Designing an antibody against a bacterial ArsR-family regulator

How does an antibody grip a surface where small greasy patches lie among charged side chains? Nonpolar groups gain from being covered, but a charge gives up water when buried and needs a partner in return. That was the problem posed by this site on a bacterial transcriptional regulator of the ArsR family. All structures and outcomes here were computed, and none came from an experiment.

The target sequence: MDAQHDNDFYREGAAKAAQWLRALANEHRLLVLCLLLEADEMSVGELQARIALSQSALSQHLARMREEGLIAFRREAQTLYYRIEHPEVARLMATLKTLFCPDKPPEETA

The starting antibody variable domains: VH: QVQLQQSGPELEKPGASVKISCKASGYTFTGHFMNWVKQSHGKSLEWIGLIFPKSGRTSYNQKFRGKATLTVDKSSSTAYMDLLSLTSEDSAVYFCARMRLYPFALDYWGSGTPVTVSS VL: DIELTQSPAIMSASPGEKVTMTCSASSSVNFLHWYQQKSGTSPKRWIYDASKLSSGVPGRFSGSGSGNSYSLTISSVEAEDDATYYCQQSDYYDSTFGSGTKVEIK

Numbering ran sequentially along each chain, following no antibody scheme. Antibody residues are marked heavy or light, and the others belong to the target.

In the starting model, heavy Phe33, Phe52 and Leu101 gathered around the target's Pro87. Heavy Tyr102 lay across Leu37, Glu38, Ala94 and Lys97, while light Tyr92 and Tyr93 met Arg91. Heavy His32, Lys54, Arg57 and Arg100 supplied polar contacts. This design was the first running best.

1. Honestly, changing heavy phenylalanine 52 to leucine looked like a step backward for predicted binding. The ring had rested on Pro87. Leucine still reached it and also touched Glu88, but the antibody shifted, and heavy Lys54 came against His86. A flat aromatic face probably seated the proline better than a branched side chain could.

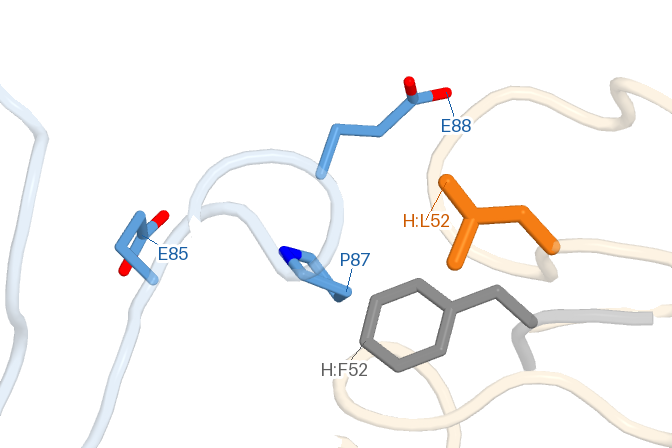
Heavy phenylalanine 52 to leucine near Glu85, Pro87 and Glu88, with the old side chain in gray, the new one in orange and target residues in blue. Each close-up shows one of several predicted models, with close polar atoms joined by dashes; the discussion ignores those that don't recur across predictions.

2. Next came heavy arginine 57 to methionine, and predicted affinity was maintained. Arginine had formed a salt bridge with Glu88, whereas methionine found no lasting contact. Elsewhere, light Lys52 paired with Glu38. Either that compensated or the original bridge was worth little, as often happens near water. The running best stood.

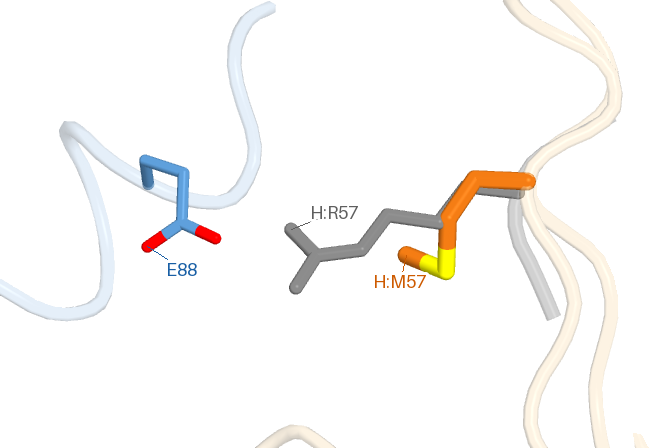
Heavy arginine 57 to methionine beside the target's Glu88.

3. With light tyrosine 92 to aspartate, the variant was predicted to bind no differently. Tyrosine had covered Ala90 and Arg91 and hydrogen-bonded to the Arg91 backbone. Aspartate stayed against Arg91 and made a salt bridge with it, while light Tyr93 gained packing and a backbone hydrogen bond at Pro87. It seemed an even trade, and it was not kept.

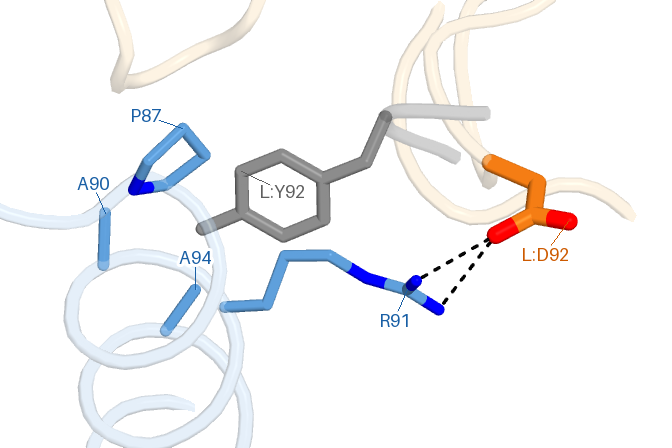
Light tyrosine 92 to aspartate among Pro87, Ala90, Arg91 and Ala94.

4. For heavy aspartate 107 to lysine with light tyrosine 93 to histidine, the computed verdict was weaker binding. Heavy Lys107 reached Glu108, where aspartate had held nothing. But light His93 only grazed Arg91, giving up tyrosine's packing there and its hydrogen bond to Glu88. Heavy His32 also lost its bond to Asp40. New contacts with Arg91 from heavy Phe104 and light Asp91 apparently fell short, though neither change could be blamed alone.

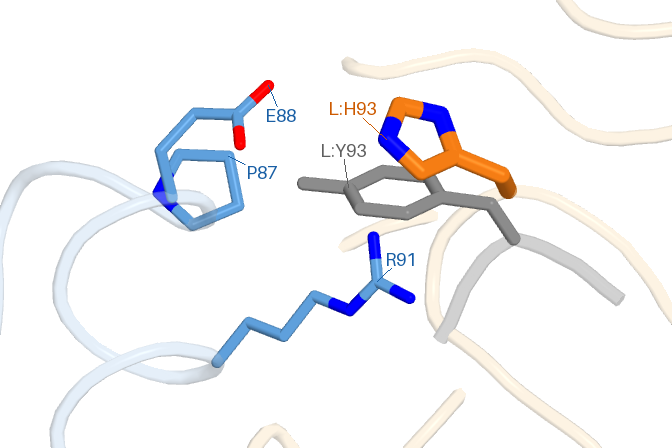
Light tyrosine 93 to histidine near Pro87, Glu88 and Arg91.

5. As far as predicted binding went, heavy arginine 57 to lysine with heavy leucine 101 to methionine was beneficial. Lysine barely reached Glu88, so the salt bridge was gone. Methionine kept leucine's contacts with Pro87 and Ala90 and extended to Ile84 and His86, as a longer, flexible side chain can. The pair entered the running best together, with the credit undivided.

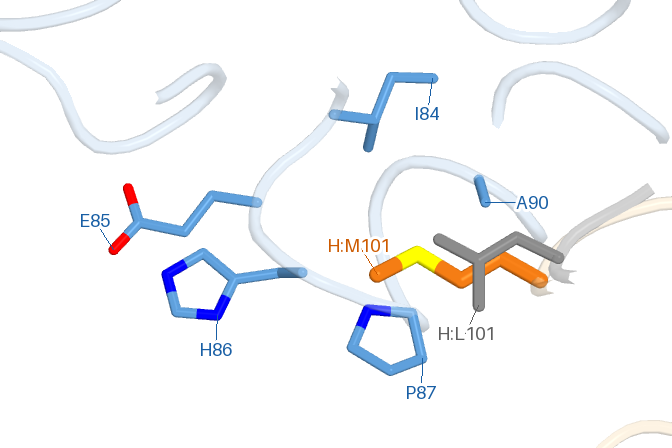
Heavy leucine 101 to methionine beside Ile84, Glu85, His86, Pro87 and Ala90.

6. Returning heavy methionine 101 to leucine looked, frankly, like a wash in the predictions. Leucine held Pro87 and Ala90 but let go of Ile84 and His86, and light Asp49 came near the like-charged Asp103. So methionine's extra reach could not by itself account for the previous gain, which the contacts left unexplained. Methionine stayed in the running best.

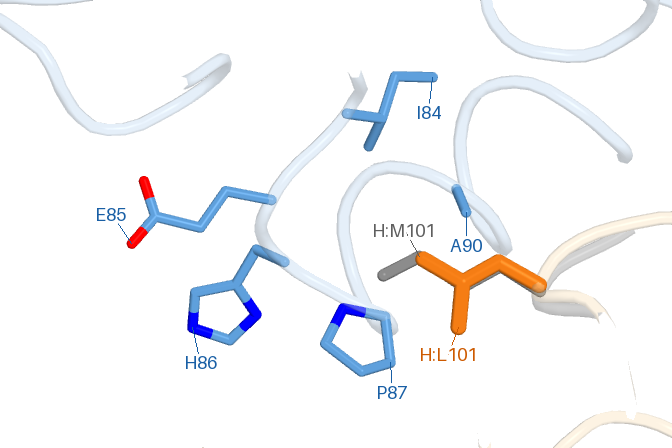
Heavy methionine 101 to leucine beside Ile84, Glu85, His86, Pro87 and Ala90.

7. Heavy phenylalanine 52 to asparagine was paired with light aspartate 94 to asparagine, and predicted affinity fell sharply. The complex could not be modelled reliably, so there were no new contacts to read. Light Asp94 had made no steady contact, while heavy Phe52 had covered Pro87. That made the lost ring the likelier cause, although the two changes were not separated.

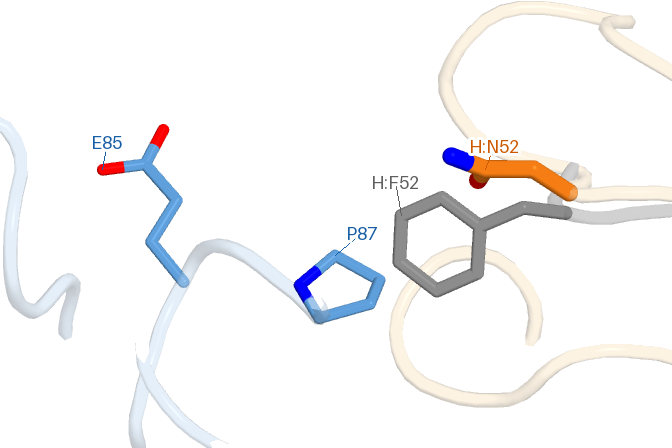
Heavy phenylalanine 52 to asparagine near Glu85 and Pro87, with the variant laid onto the earlier design's pose.

8. The variant combining heavy lysine 54 to glycine with heavy lysine 57 to arginine was predicted to bind better. Glycine gave up the packing and salt bridge at Glu85. Arginine restored the bridge to Glu88 that lysine had scarcely approached, and heavy His32 settled against Asp40. Glycine may have eased the loop's shape, or arginine may have helped in this setting. Both went into the running best.

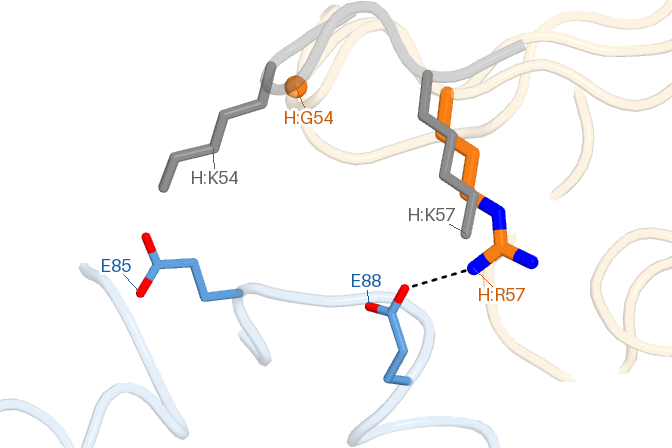
Heavy lysine 57 to arginine and heavy lysine 54 to glycine, with Glu85 and Glu88.

9. On heavy phenylalanine 104 to leucine, the computed verdict was improved binding. Phenylalanine had by then been lying against Arg91, whereas leucine made no steady target contact. Light Tyr93 took over a hydrogen bond to Glu88 from light Tyr92, which also left Pro87, and light Asp91 lost its salt bridge to Arg91. Those losses hardly explained a gain, though a smaller residue may have let neighboring loops settle. This became the running best.

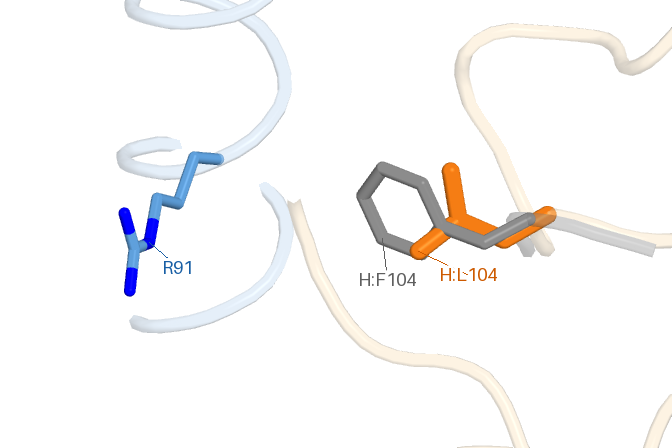
Heavy phenylalanine 104 to leucine near the target's Arg91.

10. For predicted binding, heavy phenylalanine 33 to proline with heavy leucine 104 to phenylalanine was severely detrimental. No trustworthy arrangement of the complex emerged. Heavy Phe104 had been compatible with earlier complexes, so suspicion fell mainly on the proline, which removed a ring from Pro87 and would also have constrained the loop's backbone.

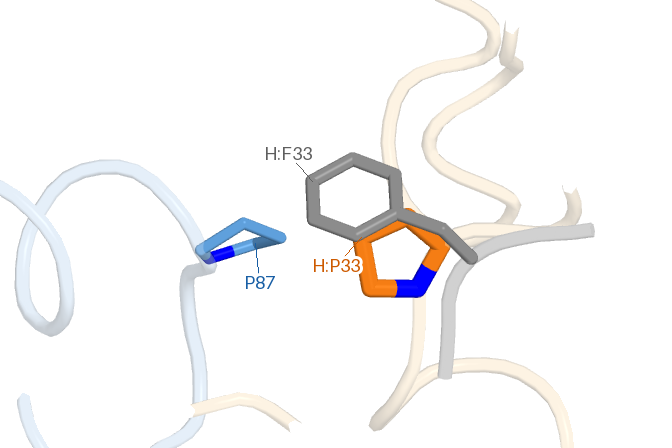
Heavy phenylalanine 33 to proline near the target's Pro87.

11. Heavy histidine 32 to asparagine with heavy tyrosine 102 to glycine looked like a long step backward in predicted binding. Histidine had packed against Asp40 and hydrogen-bonded to it, but asparagine only brushed it. Tyrosine had spanned Leu37 and Ala94, while glycine hardly met Leu37. Heavy Arg100 also lost its bond to the Leu37 backbone. A salt bridge from heavy Arg98 to Asp40 and a bond from light Tyr92 to the Ala90 backbone evidently could not compensate.

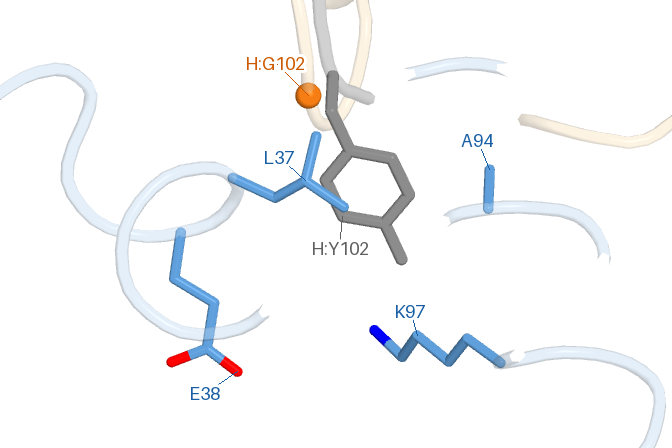
Heavy tyrosine 102 to glycine among Leu37, Glu38, Ala94 and Lys97.

12. Then came heavy phenylalanine 33 to leucine with heavy arginine 100 to lysine, and predicted affinity dropped steeply. Leucine lost hold of Pro87. Arginine had rested on Asp40 and hydrogen-bonded to the backbone of Leu37 and Glu38, while lysine made only a salt bridge to Asp40. Heavy Met101 left Ile84 and His86. New polar contacts elsewhere, to Glu85, Asp40 and Ala90, did not rescue the pair, suggesting that fit mattered more than charge pairing.

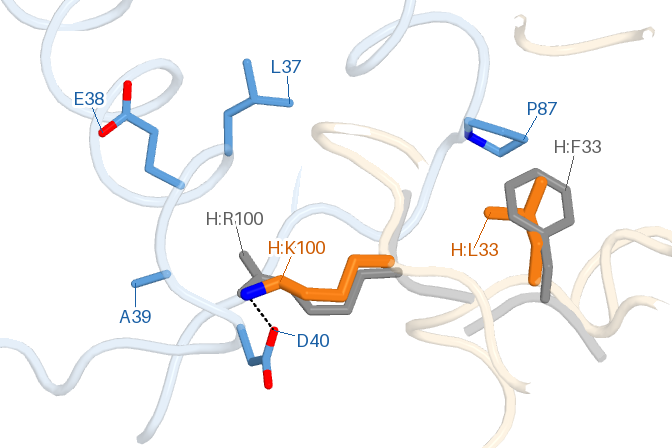
Heavy arginine 100 to lysine and heavy phenylalanine 33 to leucine, with Leu37, Glu38, Ala39, Asp40 and Pro87.

13. With heavy tyrosine 102 to asparagine alone, the variant was predicted to bind worse. Asparagine touched Leu37 and hydrogen-bonded to its backbone, but it no longer reached Ala94, and heavy Arg100 lost its own bond to Leu37. One hydrogen bond had in effect replaced another, so the missing aromatic cover was the probable cost.

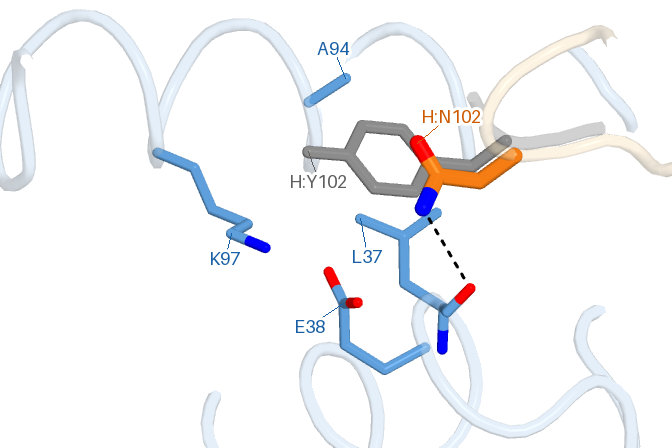
Heavy tyrosine 102 to asparagine among Leu37, Glu38, Ala94 and Lys97.

14. For heavy arginine 100 to isoleucine with heavy methionine 101 to leucine, the computed verdict was poorer binding. Isoleucine could not donate arginine's side-chain hydrogen bonds to the Leu37 and Glu38 backbone, and it left Asp40 too. Leucine again retained only Pro87 and Ala90. Because that change had been neutral in an earlier background, losing arginine was the more plausible cause.

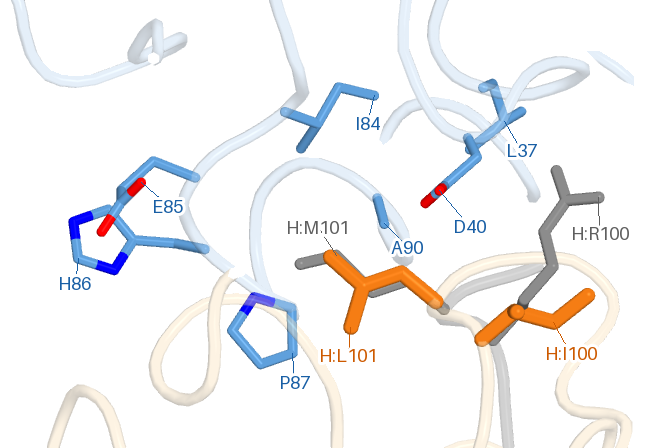
Heavy methionine 101 to leucine and heavy arginine 100 to isoleucine, with Leu37, Asp40, Ile84, His86, Pro87 and Ala90.

15. In terms of predicted binding, heavy glycine 31 to aspartate with heavy tyrosine 102 to glutamate was deeply harmful. Glycine had just skimmed Arg83, and tyrosine had covered Leu37 and Ala94. The variant gave no dependable pose to inspect. Adding carboxylates to face an already acidic surface, one of them in place of a packing ring, was a likely reason.

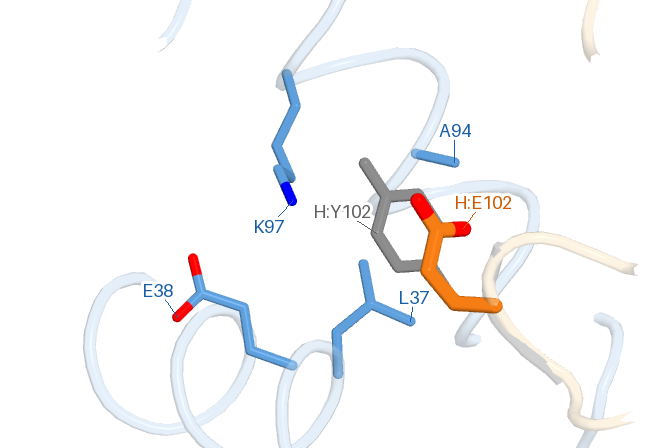
Heavy tyrosine 102 to glutamate among Leu37, Glu38, Ala94 and Lys97.

16. Heavy phenylalanine 33 to tyrosine looked like a setback in predicted binding. Both rings lay on Pro87, but light Tyr93 lost its hydrogen bond to Glu88. The added hydroxyl perhaps disturbed a close fit between the loops. Being aromatic was apparently not enough at this position.

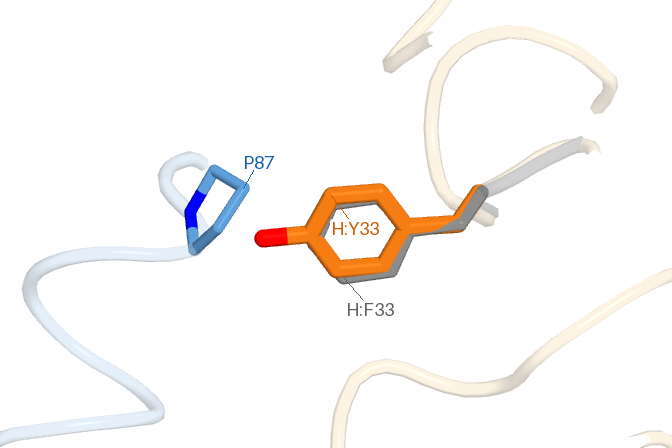
Heavy phenylalanine 33 to tyrosine against the target's Pro87.

17. Heavy phenylalanine 52 to leucine was combined with light tyrosine 92 to tryptophan, and predicted affinity worsened greatly. Leucine remained on Pro87. Tryptophan kept Arg91 but exchanged Ala90 for Pro87 and Ala94. The antibody shifted, and heavy Met101 lost Ile84 and Ala90. The leucine had already hurt on its own in the starting design, and the bulkier ring may have added crowding.

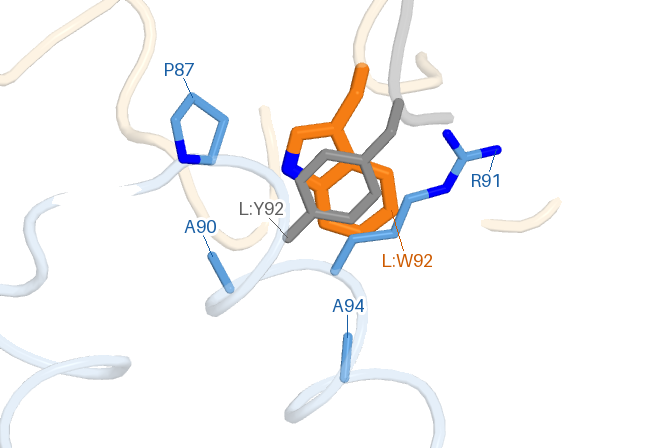
Light tyrosine 92 to tryptophan among Pro87, Ala90, Arg91 and Ala94.

The overall best was variant 9, which had a confidently modelled interface and was predicted to bind far better than the start. It carried heavy lysine 54 to glycine, leucine 101 to methionine and phenylalanine 104 to leucine, with heavy Arg57 back in place.

Its sequence: VH: QVQLQQSGPELEKPGASVKISCKASGYTFTGHFMNWVKQSHGKSLEWIGLIFPGSGRTSYNQKFRGKATLTVDKSSSTAYMDLLSLTSEDSAVYFCARMRMYPLALDYWGSGTPVTVSS VL: DIELTQSPAIMSASPGEKVTMTCSASSSVNFLHWYQQKSGTSPKRWIYDASKLSSGVPGRFSGSGSGNSYSLTISSVEAEDDATYYCQQSDYYDSTFGSGTKVEIK

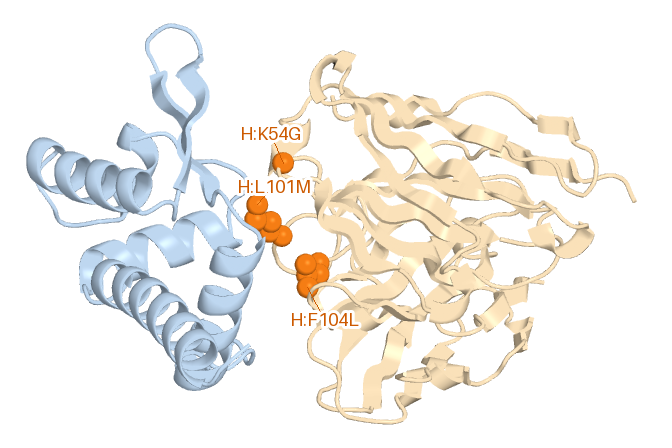
The whole final complex, with the target in pale blue, the antibody in pale orange and side chains differing from the start as orange spheres.

So what did this target want? The predictions favored nonpolar cover for Pro87, with phenylalanine at heavy 33 and 52 and methionine or leucine at heavy 101. They favored tyrosine at heavy 102 across Leu37 and Ala94, and arginine at heavy 100 to bond to the Leu37 and Glu38 backbone. Heavy His32 at Asp40 and light Tyr93 at Glu88 also seemed worth keeping, although each was changed only as part of a pair.

There was more latitude at heavy 57, and at light 92, where aspartate served about as well as tyrosine. Leucine was preferred to phenylalanine at heavy 104, and the Glu85 salt bridge from heavy 54 was dispensable. The predictions argued against shrinking the rings over Pro87, adding a hydroxyl at heavy 33, putting small or acidic residues at heavy 102, and expecting extra salt bridges to make up for lost fit.